Student: The target is a DUF559 domain-containing protein from Companilactobacillus: MSKGEDLVNSILIRKKISFVREKIFKDLKSPNDSSFLPVDFALDIGGSQAIVEYNGSQHYAPINKTPEAMDAWNRVSKNGQARILYCKQYNVPLLVIHYGDFERVEEILEKFILDVKDSKTGT

The starting design is a 90-residue minibinder: MSEEFKRLLKKLFKAVDRFIEIVIEAESDEEIERRAMEELGASKKRARELVEEVQKERERAIREGIDPIQIQAPLAQNPRVVEILLEVVR

A model of the two together, with the target as the first chain:
């Protein structure tokens, strides 16, 4: 678990938000090998599901320039696009936190939770 | 996962790849906007929103010193970019 994932985890606990780590959805699989694609945090906000992903630096560049590292990054990228599509198709709110926003994680997460609550009451 | 979802995902991958090629090739943000409309079929509004996301990712990349794939990689994972392109390919 990365420092960013640890931070999100601690904030959710402190705010008493119900969540599951590494949740698997039967219809969400890797486009490359059909393995399940777990999500970092599946939140339960008033009976509605929302997803939070913390993307470390490996999501935004390969580890090095070798063909193996480039291929690994491409698989990560395609998996990320599949998660976004899944959330859009199933109308599940999704937050993706960039590692560069580490200092603002709590602010970003609080706004997302409020937005999810507000959209639920407006339905 | 349904065959419809898989087919949509393939369309999305192609649209994302094409958009990234446009961003690499373009000499200006105006060219990005125009080619997003012409080559991807984006509305003017959606094309402008795509350019805004490109600008945000460039600013972030400069601040963070990201390696040679840098702006292309974050664009492919940017949820707003992916959502806009999904709407375009539907």
């Amino acid at each position: 678990m990365s420092k960013g994932e640890d931070l999100v985890n601690s904030i959710l606990i402190r705010k008493k938000i119900s969540f599951v780590r590494e949740k698997i959805f039967k219809d969400l699989k890797s486009p490359n090998d059909s393995s399940f694609l777990p999500v970092d945090f599946a939140l339960d906000i008033g009976g509605s599901q929302a997803i939070v992903e913390y993307n470390g630096s490996q999501h935004y560049a390969p580890i090095n320039k070798t063909p193996e590292a480039m291929d690994a990054w491409n698989r990560v990228s395609k998996n990320g696009q599949a998660r976004i599509l899944y959330c859009k198709q199933y109308n599940v709110p999704l937050l993706v936190i960039h590692y560069g926003d580490f200092e603002r994680v709590e602010e970003i997460l609080e706004k997302f939770i409020l937005d999810v609550k507000d959209s639920k009451t407006g339905t | 996962m349904s065959e419809e979802f898989k087919r949509l995902l393939k369309k999305l991958f192609k649209a994302v790849d094409r958009f990234i090629e446009i961003v690499i090739e373009a000499e200006s943000d105006e060219e990005i906007e125009r080619r997003a409309m012409e080559e991807l079929g984006a509305s003017k509004k959606r094309a402008r929103e795509l350019v805004e996301e490109v600008q945000k990712e460039r600013e972030r990349a400069i601040r963070e010193g990201i390696d040679p794939i840098q702006i292309q990689a974050p664009l492919a994972q940017n949820p707003r970019v992916v959502e806009i392109l999904l709407e375009v390919v539907r």

Where do they meet?

Tutor: The binder's first, third, fourth and fifth helices cover a largely helical stretch of the target from W73 to Q89, along with target patches around P31, Y60 and H98. All structures and binding outcomes here are computed, and none is measured. Each round is compared with the working design, the best so far.

Student: What happens with R60Q and E83R in the binder?

Tutor: The pair is predicted to be tolerated, with no real gain, so the starting design stays. In helix 3, Q60 still rests against target H98 but gives up arginine's salt bridge to target D101. Position 83, in helix 5, only skims the target either way.

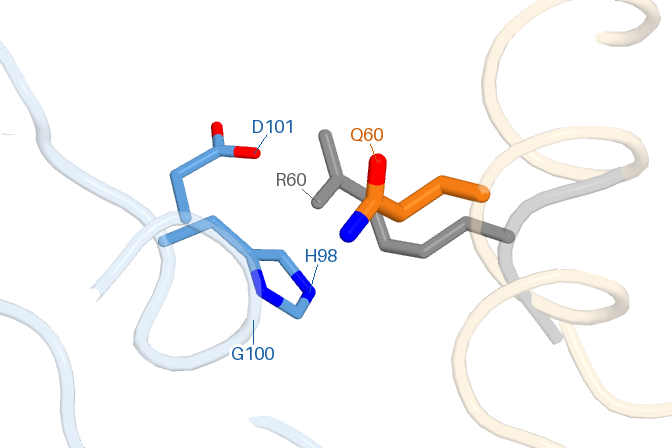
R60Q beside target H98, G100 and D101, with the old side chain gray, the new one orange and target residues blue. Here and below, any dashes link polar atoms that lie close in one sampled model; only those that persist from model to model count as bonds in the text.

Student: And M1W with D67I?

Tutor: Affinity is expected to stay about level, and neither swap is kept. Where the terminal methionine grazes the target, tryptophan lies along target D27, L28 and K29 and hydrogen bonds to the D27 backbone. Loop position 67 stays clear of the target. Extra contact need not bring a gain.

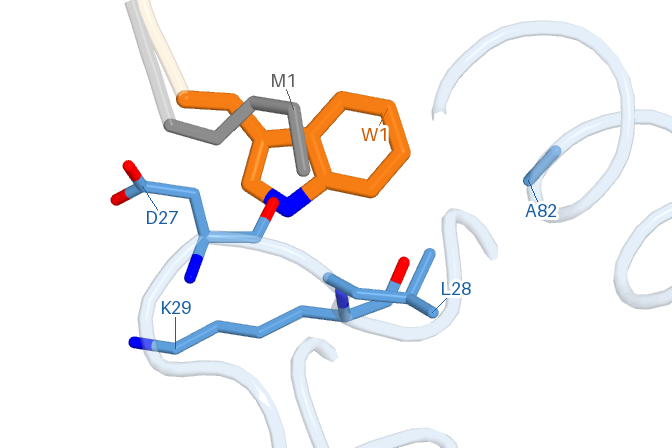
M1W with target D27, L28, K29 and A82.

Student: What about A61M?

Tutor: It is predicted to stabilize the complex and enters the working design. Neither residue at this helix 3 position holds a contact with the target. Binder Q77 shifts from target S77 and the H59 backbone toward Y60, but the contacts do not explain the gain.

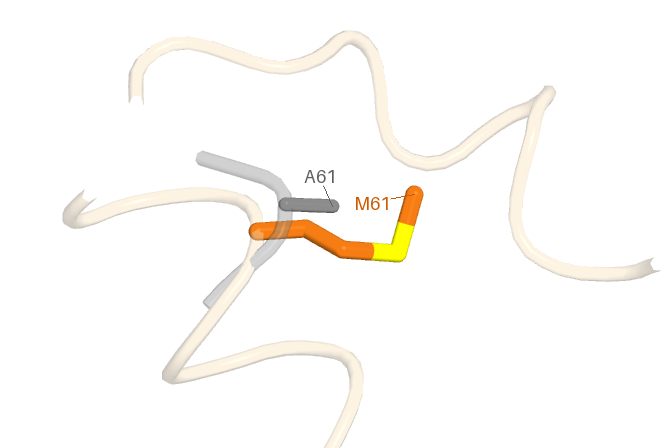
A61M, with no target residue near enough to draw.

Student: How do F5A and F13M fare?

Tutor: This variant is predicted to bind more weakly and is dropped. Both swaps are in helix 1. F5 covers target L85 and Y86, whereas alanine only brushes L85. M13 keeps target P31 and K78 but loses Q81. Lost hydrophobic cover is a plausible cause, though the swaps cannot be separated here.

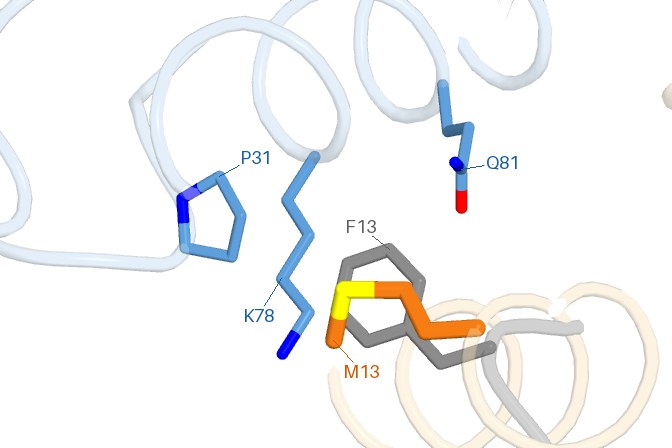
F13M with target P31, K78 and Q81.

Student: What of V16F and Q77E?

Tutor: They are predicted to be severely damaging, so both go. In helix 1, F16 meets target Q81 as valine does. In helix 4, E77 keeps target Y60 and adds hydrogen bonds to target N55 and H59. A crowded ring or a partly buried charge could be responsible, but the contacts show no clear cause.

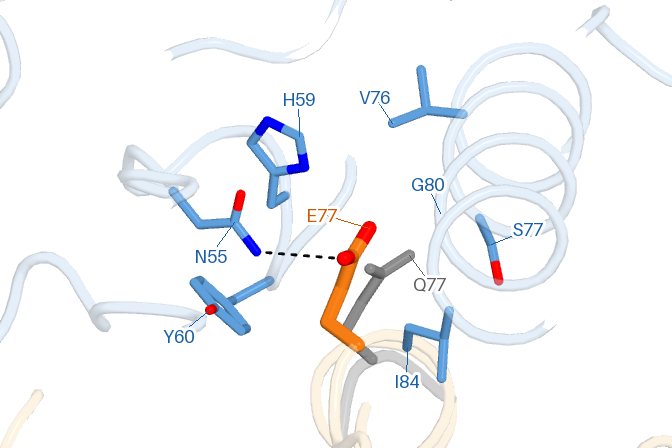
Q77E among target N55, H59, Y60, V76, S77, G80 and I84.

Student: And E83D with R90H?

Tutor: These are expected to reduce affinity and are discarded. D83 remains marginal, near target I84 and K88. At the binder's tail, the shorter histidine loses arginine's hydrogen bond to target Q89, which may contribute. Binder Q77 also leaves target Y60.

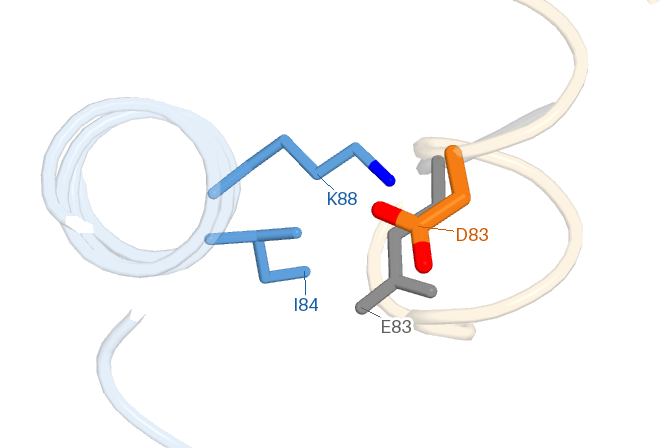
E83D near target I84 and K88.

Student: What do Q77R and V82A do?

Tutor: They are predicted to destabilize the complex, so the working design stands. R77 hydrogen bonds to target N55, H59 and the V76 backbone, but brings its positive charge near the target's R83, and repulsion may offset those bonds. In helix 5, A82 still meets target I84, with less hydrophobic surface than valine offers.

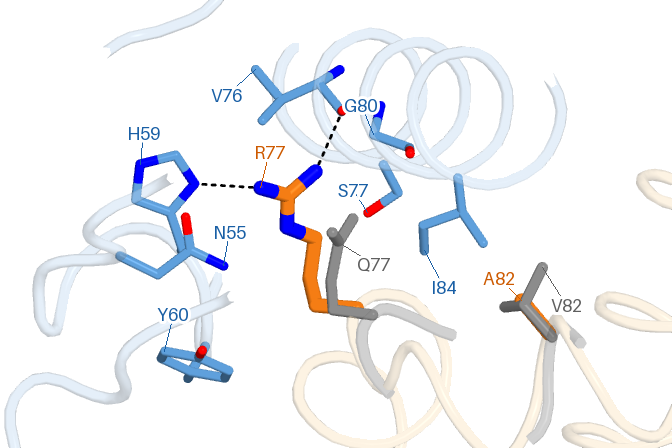
Q77R and V82A with target N55, H59, Y60, V76, S77, G80 and I84.

Student: Suppose V82A comes with D17S?

Tutor: That design is predicted to bind more weakly and is set aside. Serine removes the helix 1 salt bridge from D17 to target K78, while A82 still touches target I84. Both rounds with V82A fare worse, which casts suspicion on it without isolating it.

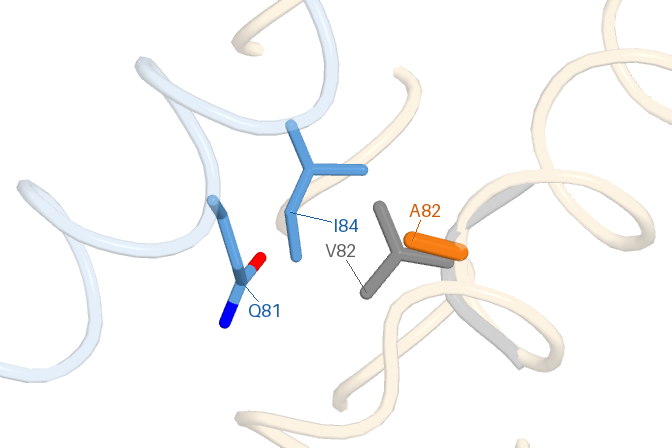
V82A beside target Q81 and I84.

Student: What about R60G alone?

Tutor: It is predicted to be damaging, and arginine stays. Glycine loses both target H98 and the D101 salt bridge. Since the glutamine variant holds level without that bridge, the likelier costs are the lost H98 contact and glycine's tendency to loosen a helix.

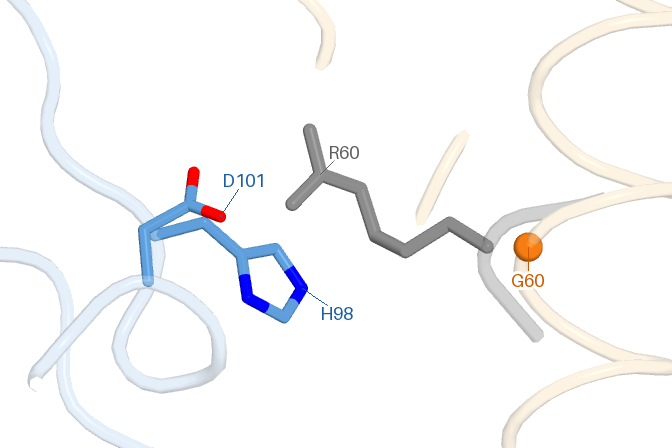
R60G with target H98 and D101.

Student: And F13M together with A73L?

Tutor: This pair is expected to enhance affinity, and both join the working design. In helix 4, leucine keeps alanine's contacts with target Y60 and W73 and extends to A61 and P62, plausibly filling a hydrophobic hollow. M13 again holds target P31 and K78 without Q81, and binder Q77 gains a hydrogen bond to target H59. Leucine is the tempting explanation, but it is never tried alone.

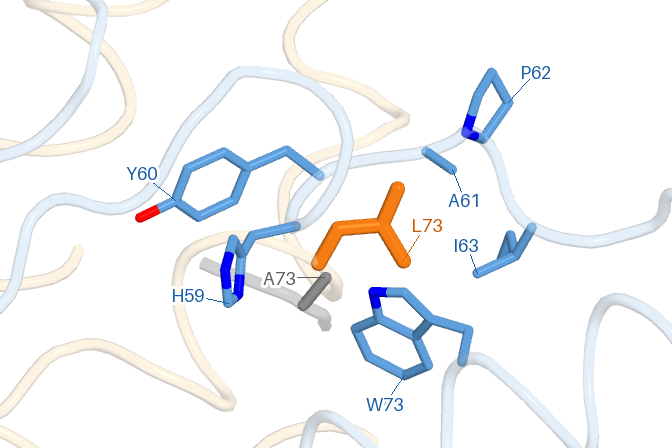
A73L among target H59, Y60, A61, P62, I63 and W73.

Student: How about M13L and L73P?

Tutor: Together they are predicted to destabilize the complex and are not kept. L13 regains target Q81, but P73 loses target P62, and binder Q77 loses its hydrogen bond to H59. Proline has less reach and no backbone NH, so it may also disturb helix 4.

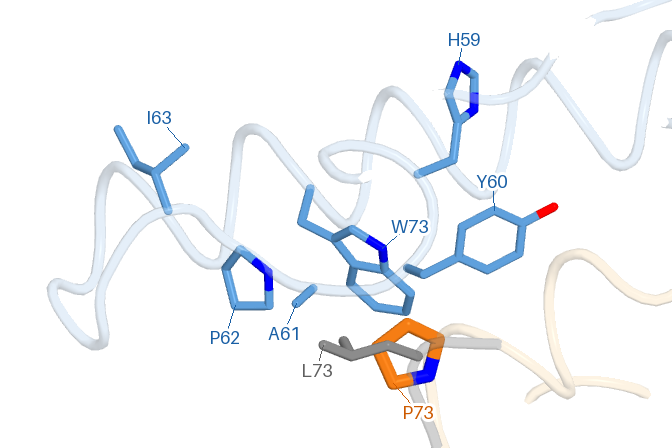
L73P with target H59, Y60, A61, P62, I63 and W73.

Student: What comes of L8S and L12I?

Tutor: They are expected to reduce affinity, leaving the working design as it is. In helix 1, S8 still touches target L85, but a small polar group is a poor partner for leucine. I12 only skirts target Q81 and L85, as L12 does. Binder F5 also slips off target Q89.

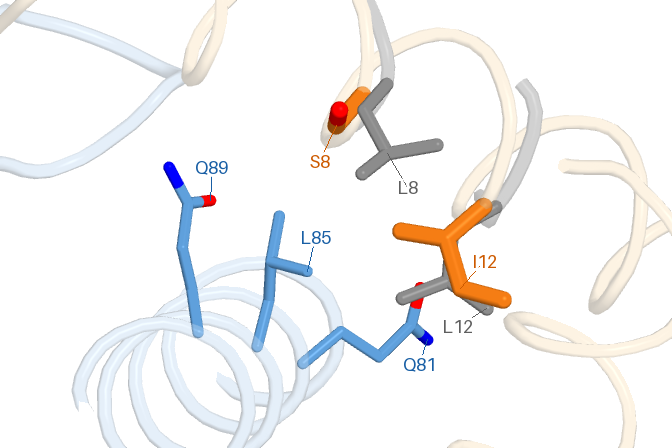
L8S and L12I near target Q81, L85 and Q89.

Student: And L9Y?

Tutor: The variant is predicted to bind far more weakly, so leucine remains. Tyrosine keeps this helix 1 position's contacts with target P31, A82 and L85 and adds a hydrogen bond to the target's K78 backbone. However, binder M13 loses target P31, suggesting that the ring is too bulky and displaces its neighbor.

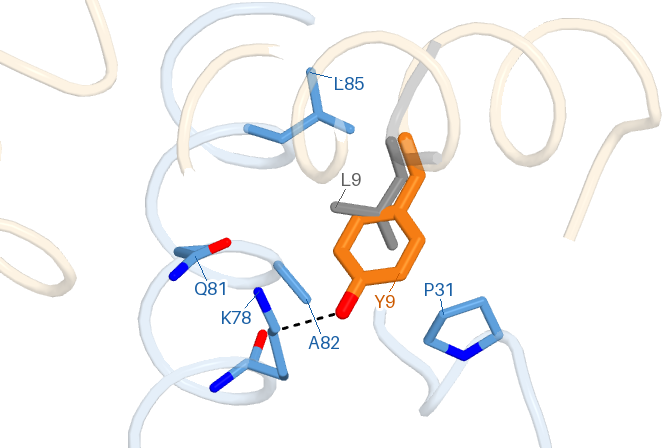
L9Y among target P31, K78, Q81, A82 and L85.

Student: What does A76N do?

Tutor: It is predicted to destabilize the complex greatly and is dropped. In helix 4, asparagine keeps alanine's backbone hydrogen bond to target Q81, adds one through its side chain and touches target S77. Yet binder P74 loses target Y60, so the larger residue probably pushes the helix out of place.

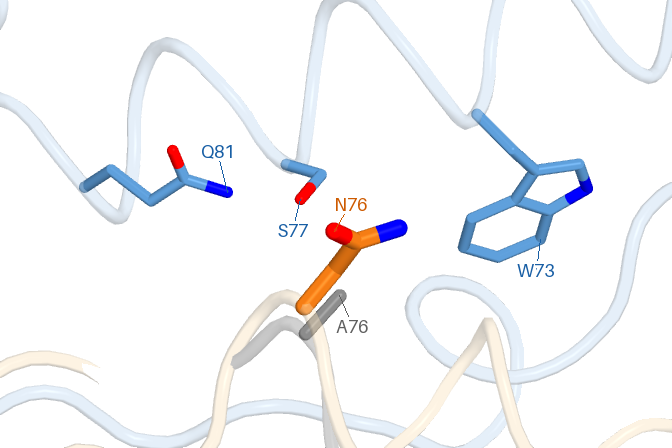
A76N with target W73, S77 and Q81.

Student: What about E64N and Q70V?

Tutor: The combination is predicted to be advantageous and is carried forward. In helix 3, N64 settles against target G100, which glutamate only grazes, and removing a negative charge near target D101 may help. In the loop, V70 gives up a faint contact with target P62. Binder Q77 also gains packing with target H59 and G80. Neither swap can take sole credit.

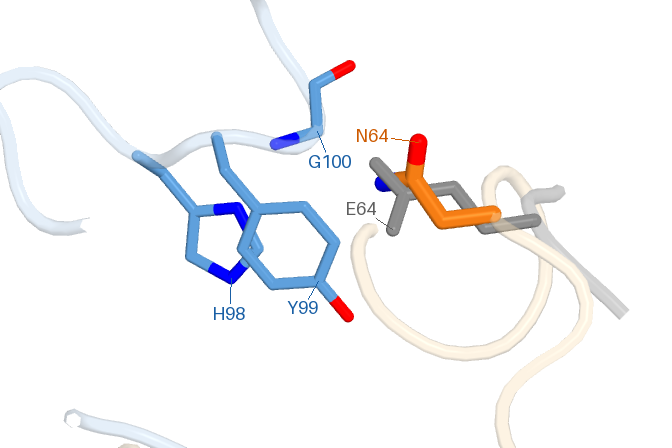
E64N beside target H98, Y99 and G100.

Student: And M13F with L86F?

Tutor: They are predicted to be damaging, and neither is kept. F13 regains target Q81, F86 in helix 5 adds target Q89 to L85 and K88, and binder E87 forms a salt bridge with target K88. But binder M1, L8 and Q77 lose target D27, L85 and G80, respectively, so the rings may unsettle the wider fit.

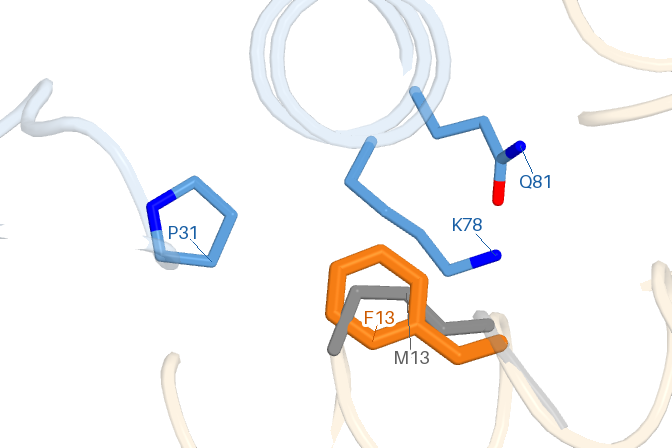
M13F with target P31, K78 and Q81.

Student: Which design is best overall?

Tutor: The one carrying F13M, A61M, E64N, Q70V and A73L. It is predicted to bind far more tightly than the start, with a confidently modelled interface: MSEEFKRLLKKLMKAVDRFIEIVIEAESDEEIERRAMEELGASKKRARELVEEVQKERERMIRNGIDPIVIQLPLAQNPRVVEILLEVVR

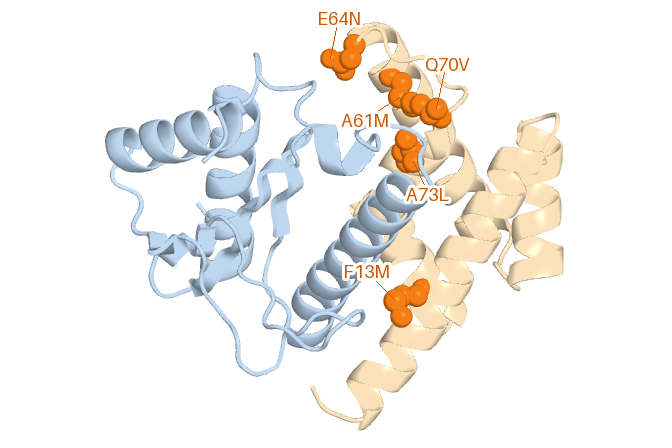
The final complex, with the target pale blue, the binder pale orange and side chains that differ from the start as orange spheres.

Student: So what does this target want from a binder?

Tutor: The predictions favor a close-fitting hydrophobic face, with binder F5, L8, L9, M13, V82 and L86 along target P31, I84, L85 and Y86, and binder L73 and P74 at target Y60. They favor a small residue at binder 76, neutral glutamine at 77 and a side chain at 60 long enough to reach target H98. Binder M61, N64 and V70 belong to the favored design, as do the polar links from D17 to target K78 and R90 to target Q89, though evidence from paired swaps is less certain.

The clearest things to avoid are tyrosine at binder 9, asparagine at 76 and glycine at 60. Charge at 77, proline at 73 and smaller residues at 5, 8 or 82 are also suspect. In these predictions, an added hydrogen bond does not make up for a disturbed fit.